The target is a C-GCAxxG-C-C family protein from Bacillota.

Target sequence: MNAEERGELAAQYFLKGYNCAQSVAMAFADLTPLSEDEIRRASHAFGGGFGRTRGMCGALASCGLILGFLLPETGDIQADKTELYSRVQEIYRLFENTFGTTKCEKLLENVQSVKGGFAPQPRDEEYYATRPCLKIVRKTAELLSLSAE

Starting minibinder: SRRSFEERRLAILQRARDFGNEEIIRAVEEALDEAEKKIDDEDGEELFRRTRRKLIYLILKARDEAQ

In silico complex, binder last:
Amino acid sequence: MNAEERGELAAQYFLKGYNCAQSVAMAFADLTPLSEDEIRRASHAFGGGFGRTRGMCGALASCGLILGFLLPETGDIQADKTELYSRVQEIYRLFENTFGTTKCEKLLENVQSVKGGFAPQPRDEEYYATRPCLKIVRKTAELLSLSAE
Amino acid sequence: SRRSFEERRLAILQRARDFGNEEIIRAVEEALDEAEKKIDDEDGEELFRRTRRKLIYLILKARDEAQ
């Protein structure tokens, strides 16, 4: 599955109602030893920029989650950590260059939402028209695919 | 190590060739040659990472323009 196909799969998950973090992570579940449902659960709390506190974008957080499964562990703890963090920094910088920020709050500046709220927002035409999240999810999955190669 | 660098070099260069832009291919080759001269130096590793990141960014942007 190429980068464009990963992006489309992530977008399809988002359109089904999964949050940004779940959508990106679930688009790569087949490359992990975990089921789609396990990946969905593992990534859930990263939505809303970490539980709607509007911190780091959940799509970006899920890149780190997936990279942890994709990069081989050699048994050299420091080398494995260095390789993983190097790849995370690559994705972080690419994301920042692509969208101008990694912060959910900044990515959603033009969207009316309750910061720190617990209730989910309705997924209607207004939601998708006023939020950049669909484009973010698609691009982030493409970026993760390219960076994971 | 030199073996690890060569594997990474070949992978990045193949991606640049698949992208199909001769100026970009040449620029990637030159940057990777410079990185190889400093293979055990932090400056060489940083140049490699920057080159890889730039290529990925260009591929992503080209897909945006094609849509």
């Amino acid at each position: 599955m190429n980068a464009e196909e990963r992006g489309e799969l992530a977008a399809q998950y988002f359109l089904k109602g999964y949050n940004c973090a779940q959508s990106v992570a679930m688009a790569f579940a087949d490359l992990t030893p975990l089921s789609e449902d396990e990946i969905r659960r593992a990534s859930h709390a990263f939505g809303g920029g970490f539980g709607r506190t509007r911190g780091m974008c959940g799509a970006l957080a899920s890149c780190g989650l997936i990279l942890g499964f994709l990069l081989p562990e050699t048994g050299d703890i420091q080398a494995d950590k260095t390789e993983l963090y190097s790849r995370v920094q690559e994705i972080y910088r690419l994301f920042e260059n692509t969208f101008g920020t990694t912060k959910c709050e900044k990515l959603l500046e033009n969207v009316q939402s309750v910061k720190g709220g617990f209730a989910p927002q309705p997924r209607d035409e207004e939601y998708y028209a006023t939020r950049p999240c669909l484009k973010i999810v698609r691009k982030t999955a493409e970026l993760l695919s390219l960076s994971a190669e | 190590s030199r073996r690890s660098f060569e594997e990474r070099r070949l992978a990045i260069l193949q991606r640049a060739r698949d992208f199909g832009n001769e100026e970009i291919i040449r620029a990637v080759e030159e940057a990777l040659d410079e990185a190889e001269k400093k293979i055990d130096d932090e400056d060489g590793e940083e140049l490699f990472r920057r080159t890889r990141r730039k290529l990925i960014y260009l591929i992503l942007k080209a897909r945006d323009e094609a849509q």

Nothing here is measured in a laboratory: every structure and outcome is a computed prediction.

## Design 1

What does Arg52Phe/Ile59Met do to the starting binder?

It is predicted to be harmful, so the starting binder remains the template for further swaps. On helix 3, Arg52 forms a salt bridge with target Glu90 and a hydrogen bond to the Ser147 backbone, while Ile59 rests on target Leu146. The variant cannot be placed reliably. Phenylalanine's inability to make those polar links is a plausible cause.

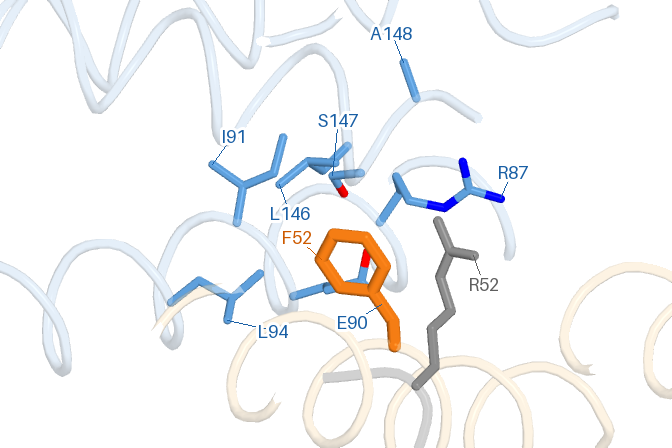
Arg52Phe overlaid on the template's pose, with the old side chain gray, the new one orange, and target residues including Arg87, Glu90 and Ser147 blue. Dashes in these pictures mark polar contacts in a single prediction; the text counts only contacts that most of the models share.

## Design 2

How does Arg53Tyr/Leu60Ser/Arg63Met fare?

It scores far above the template and replaces it. All three swaps lie on helix 3. Tyr53 keeps arginine's packing against target Arg93 and Leu94 without putting a positive charge beside Arg93. Ser60 trades leucine's contact with target Thr98 for hydrogen bonds to Lys139, using its own backbone and hydroxyl. Met63 settles against target Ala3, Glu4 and Glu142, whereas arginine only grazes the surface. Less repulsion, new hydrogen bonds and closer packing may all contribute.

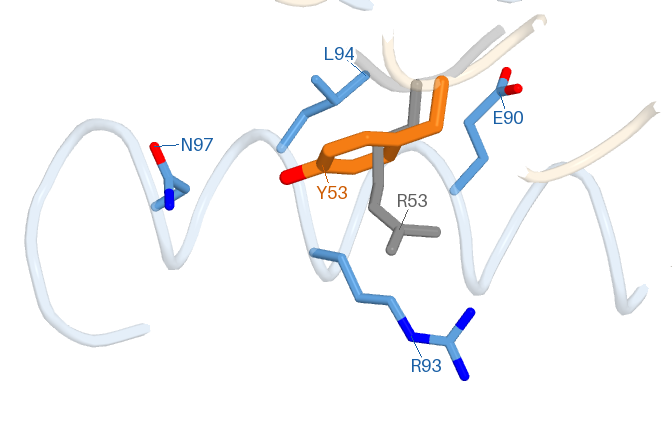
Arg53Tyr beside target Glu90, Arg93, Leu94 and Asn97.

## Design 3

What is the effect of Ile56Met/Ser60Val?

The pair is expected to reduce affinity and is dropped. Met56 still touches target Leu94 and Leu146 but exchanges Ser147 for Glu90. Val60 meets target Leu143 and gives up the hydrogen bonds to Lys139, which suggests that nonpolar packing is a poor substitute here. Binder Arg52 also loses a hydrogen bond to the target's Glu149 backbone.

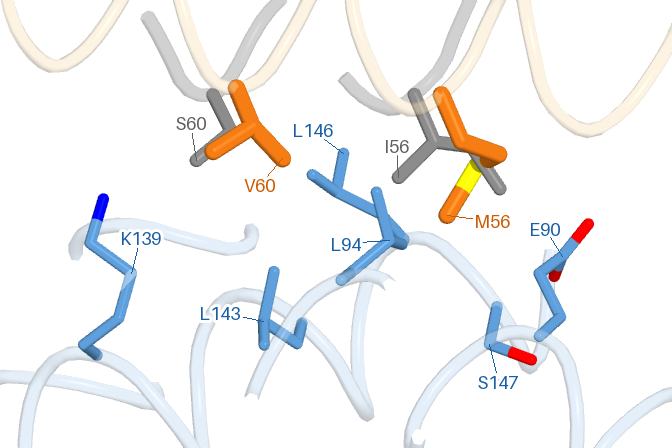
Ile56Met/Ser60Val among target Glu90, Leu94, Lys139, Leu143 and Leu146.

## Design 4

Where does Ala11Lys/Glu65Ala stand against the template?

It scores about level, so the swaps are predicted to be harmless but are not kept. Neither position 11 on helix 1 nor position 65 on helix 3 holds a lasting contact with the target, before or after.

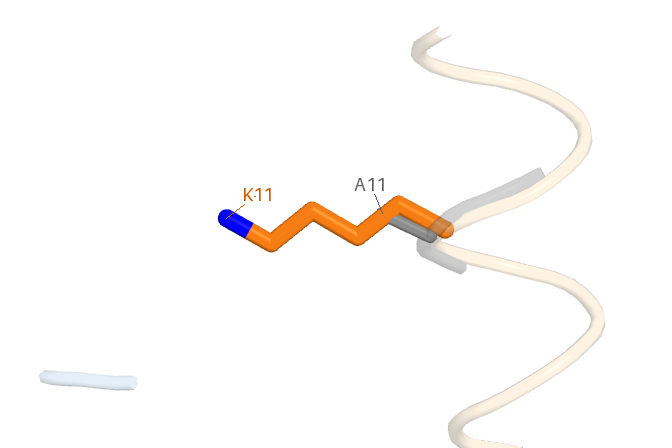
Ala11Lys, with no target residue near enough to draw.

## Design 5

What follows from Arg50Glu/Tyr57Leu?

These swaps are predicted to be helpful and enter the template. Arg50 has no stable partner, whereas Glu50 forms a salt bridge with target Arg93. Further along helix 3, the smaller Leu57 covers target Leu94 and Asn97 as tyrosine does. The new charge pair is a likely source of the gain, though its effect is not isolated.

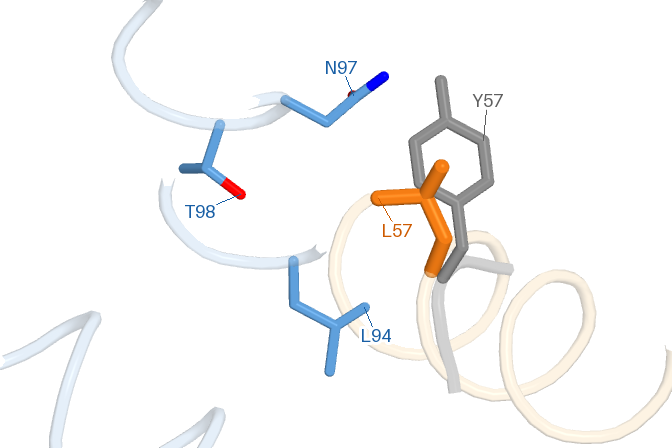
Tyr57Leu against target Leu94, Asn97 and Thr98.

## Design 6

How does the binder respond to Arg15Phe/Tyr53Met?

It falls far below the template. From helix 1, Arg15 makes a salt bridge with target Glu149 and a hydrogen bond to the Leu146 backbone; phenylalanine merely lies against both residues. Met53 retains tyrosine's partners, target Arg93 and Leu94, but binder Glu50 loses its bridge to Arg93. The missing polar links probably matter.

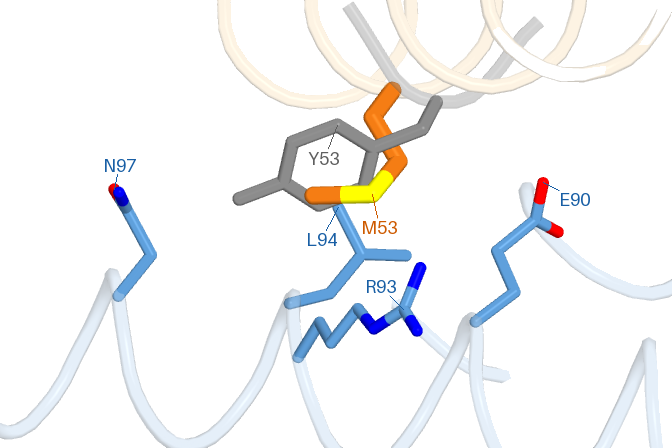
Tyr53Met near target Glu90, Arg93, Leu94 and Asn97.

## Design 7

What happens with Arg49Lys/Arg52Ala/Tyr53Arg?

The design is far inferior by the score, and no dependable bound arrangement emerges. Lysine preserves the charge of Arg49, which touches target Ser86 in the template. Alanine, however, cannot replace Arg52's bridge to target Glu90, and Arg53 would return a positive charge to the vicinity of target Arg93. Either could unsettle the interface.

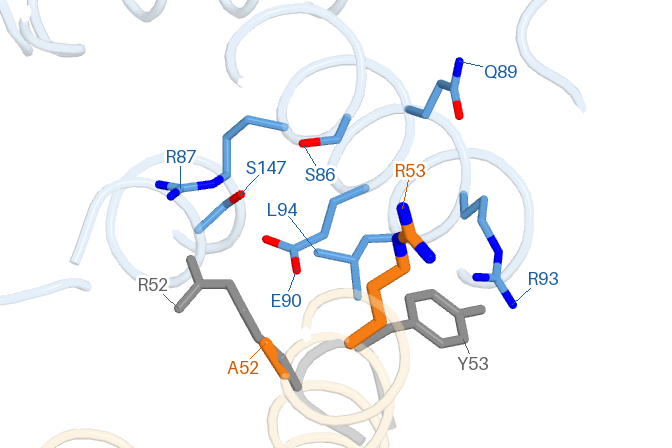
Arg52Ala/Tyr53Arg superimposed on the template's pose, near target Glu90, Arg93 and Ser147.

## Design 8

How does Arg52Glu/Tyr53Gln compare?

A large drop in affinity is predicted, and the template stands. The variant's placement is uncertain, but in the template's geometry Glu52 would face target Glu90, turning attraction into repulsion despite the nearby target Arg87. Gln53 also lacks the ring that lies across target Arg93 and Leu94.

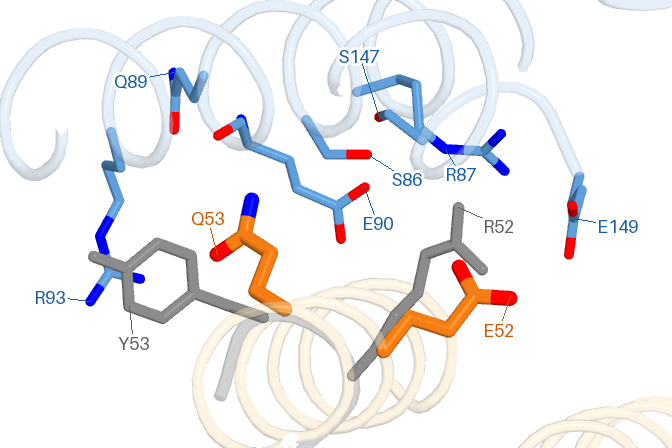
Arg52Glu/Tyr53Gln laid over the template's pose, with target Arg87, Glu90 and Arg93.

## Design 9

What comes of Arg49Met/Glu50Ala?

It scores below the template. Met49 adds target Glu90 to its contact with Ser86, and binder Ile56 picks up target Ser147, but Ala50 has neither the charge nor the reach to pair with target Arg93. The extra packing apparently does not repay the lost salt bridge.

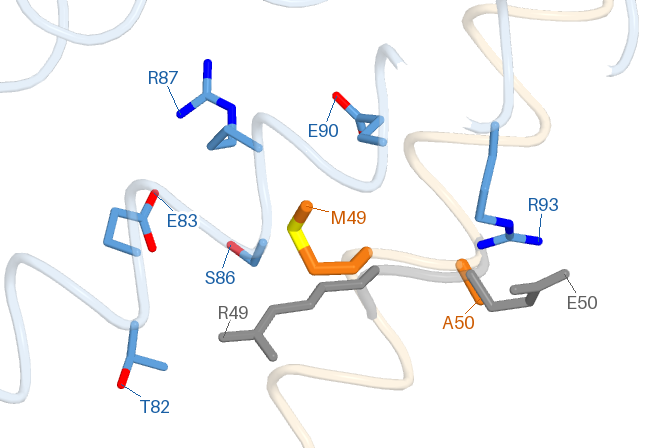
Arg49Met/Glu50Ala facing target Ser86, Glu90 and Arg93.

## Design 10

What is predicted for Glu50Met/Leu57Trp?

Affinity is expected to fall, so neither swap stays. The bulky Trp57 reaches target Thr98 as well as Leu94 and Asn97, and binder Tyr53 gains a hydrogen bond to target Asn97. Yet the uncharged Met50 lets go of target Arg93, again suggesting that this bridge outweighs added contact.

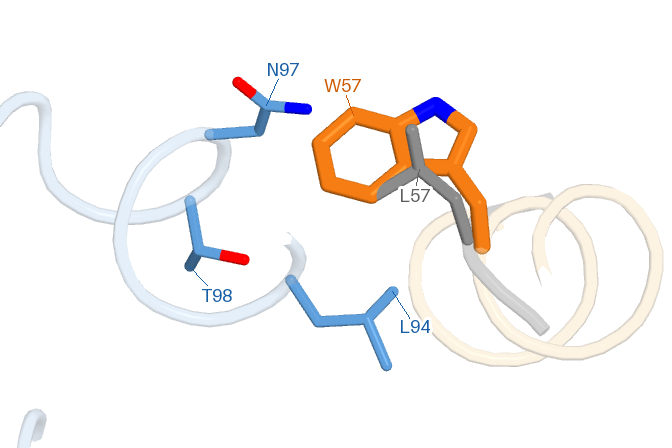
Leu57Trp next to target Leu94, Asn97 and Thr98.

## Design 11

How does Arg49Leu/Tyr53Trp/Leu57Ile perform?

The combination is predicted to be very harmful. Leu49 loses target Ser86, and Trp53 shifts from target Arg93 to Asn97 while keeping Leu94. Ile57 has the same partners as leucine. The larger ring may fit poorly beside target Arg93, though these modest changes do not fully explain so large a drop.

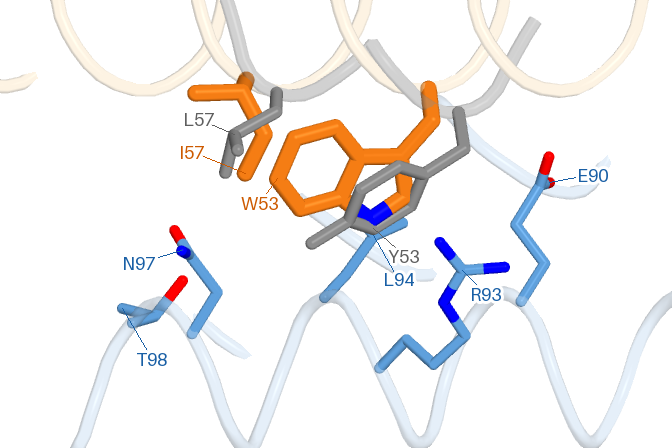
Tyr53Trp/Leu57Ile alongside target Arg93, Leu94 and Asn97.

## Design 12

What does Arg49Leu/Asp64Lys change?

By the score, it is inferior to the template. Leu49 only brushes target Ser86, and reversing the charge at binder position 64 removes the salt bridge to target Lys139. A new hydrogen bond from binder Lys61 to target Asn97 seems insufficient to compensate.

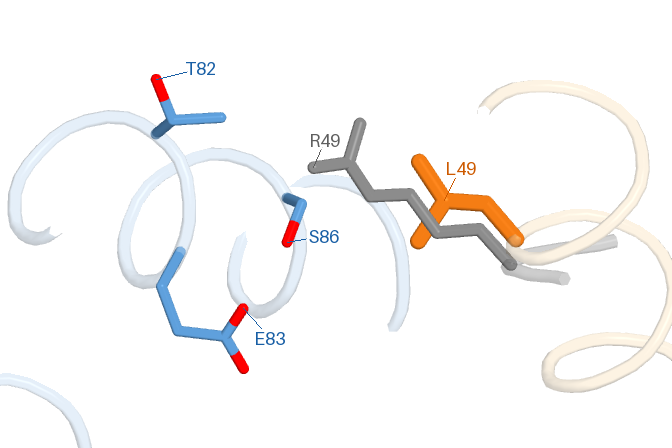
Arg49Leu by target Thr82, Glu83 and Ser86.

## Design 13

Where does Tyr53Gln/Ile56Glu/Leu57Tyr land?

It lands far below the template, without a trustworthy model of the complex. In the template all three positions touch target Leu94, and Ile56 also meets target Leu146. Burying a charged glutamate between those leucines is probably costly, and losing the Tyr53 ring may add to the penalty.

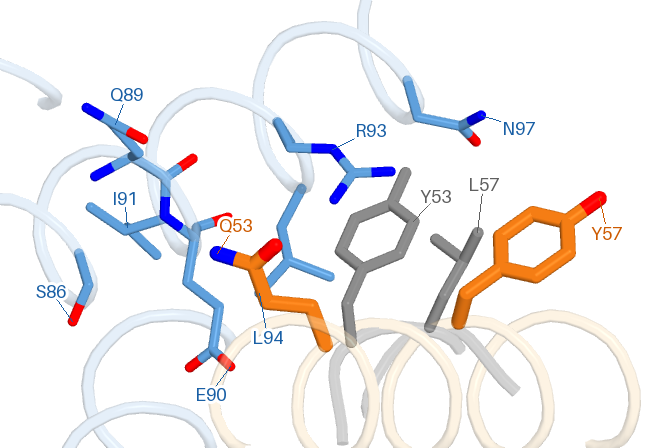
Tyr53Gln/Leu57Tyr mapped onto the template's pose, near target Arg93, Leu94 and Asn97.

## Design 14

What is the outcome of Glu50Pro/Ser60Lys/Asp64Leu?

It is expected to reduce affinity sharply, and its contacts cannot be assigned with confidence. The swaps remove the acids that pair with target Arg93 and Lys139, and Lys60 would put a like charge beside the latter. Proline, lacking a backbone amide hydrogen, may also disturb helix 3.

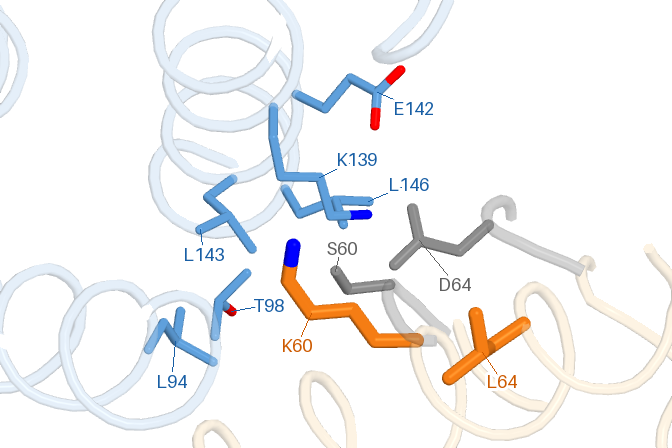
Ser60Lys/Asp64Leu overlaid on the template's pose, with target Lys139, Glu142 and Leu143.

## Design 15

How does Arg49Phe/Tyr53Arg score?

It comes in below the template. Phe49 still touches target Ser86, and Arg53 still lies against target Arg93 and Leu94, but binder Glu50 no longer bridges to Arg93. An arginine one helical turn from Glu50 may compete for that acid or push the target's arginine away.

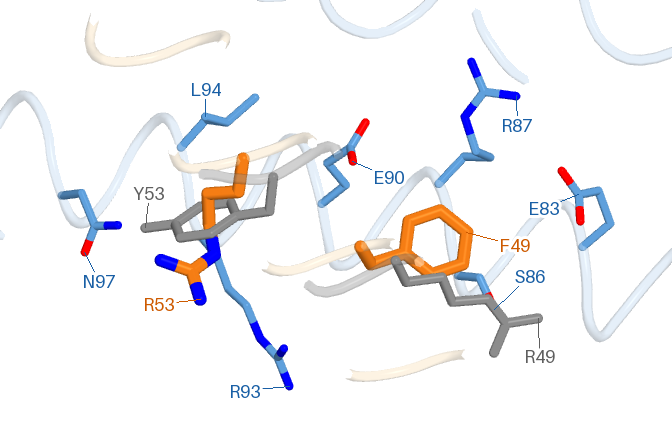
Arg49Phe/Tyr53Arg opposite target Ser86, Glu90, Arg93 and Leu94.

## Design 16

What results from Ile56Glu/Ser60Thr?

The pair is predicted to be strongly harmful, leaving the binding mode unresolved. Glu56 again brings charge to the site between target Leu94 and Leu146, making it the likelier culprit. Threonine keeps a hydroxyl that might serve target Lys139, but its extra methyl group could also interfere.

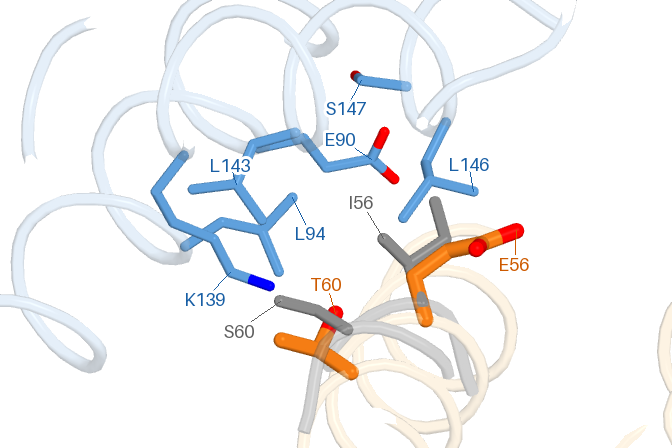
Ile56Glu/Ser60Thr set onto the template's pose, among target Leu94, Lys139 and Leu146.

## Design 17

How does Glu50Arg/Tyr53His/Asp64Glu turn out?

The template is far superior by the score. Arg50 forfeits the bridge to target Arg93. Glu64, although still acidic, scarcely meets target Lys139, hinting that length matters alongside charge. His53 keeps contact with target Arg93 and Leu94 and adds a hydrogen bond to Asn97, without rescuing the design.

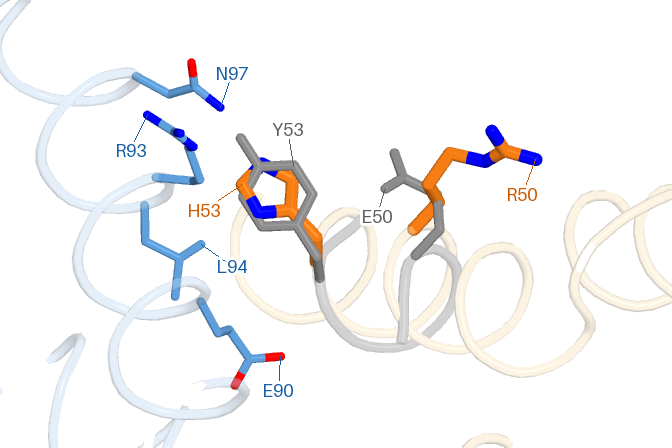
Glu50Arg/Tyr53His beside target Glu90, Arg93, Leu94 and Asn97.

## Design 18

What effect does Ala11Lys/Asp41Thr have?

It is expected to enhance affinity and becomes the template. Neither position 11 on helix 1 nor position 41 in a loop steadily touches the target, before or after. Binder Arg52 gains packing against target Arg87, but the contacts offer no clear explanation. Ala11Lys/Glu65Ala makes no appreciable difference, which points tentatively to Asp41Thr without isolating it.

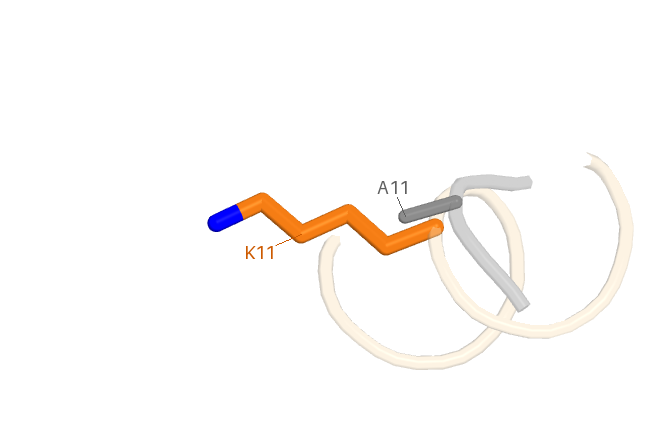
Ala11Lys, with no target residue within drawing range.

## What this target wants

Design 18 is the best overall and scores far above the start, with a confidently predicted interface. It carries Ala11Lys/Asp41Thr/Arg50Glu/Arg53Tyr/Tyr57Leu/Leu60Ser/Arg63Met.

Final sequence: SRRSFEERRLKILQRARDFGNEEIIRAVEEALDEAEKKIDTEDGEELFRETRYKLILLISKAMDEAQ

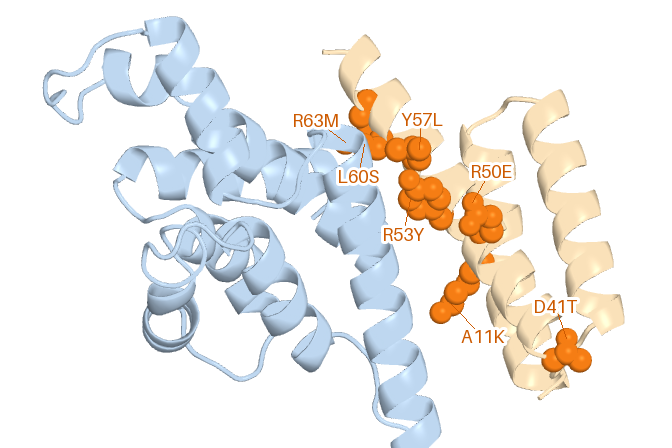
The whole final complex, with the target pale blue, the binder pale orange and side chains that differ from the start as orange spheres.

Because swaps always come in groups, preferences at single positions are inferences. The predictions favor a helix 3 that covers target Leu94 and Leu146 with nonpolar surface: a tyrosine ring at binder position 53 and medium aliphatic side chains at 56, 57 and 59. Binder Met63 extends the packing to target Ala3, Glu4 and Glu142.

Around that core, they favor matched polar partners. Binder Arg15 and Arg52 pair with target Glu149 and Glu90, respectively, and hydrogen bond to the target's backbone. Binder Glu50 pairs with target Arg93, while the small, polar Ser60 and the short, acidic Asp64 hold target Lys139.

The predictions disfavor designs that put an acid at binder position 56, add positive charge near target Arg93 or Lys139, place proline in helix 3, or replace Arg15, Arg52, Tyr53 or Ser60. They also favor keeping the salt bridges over trading them for extra packing.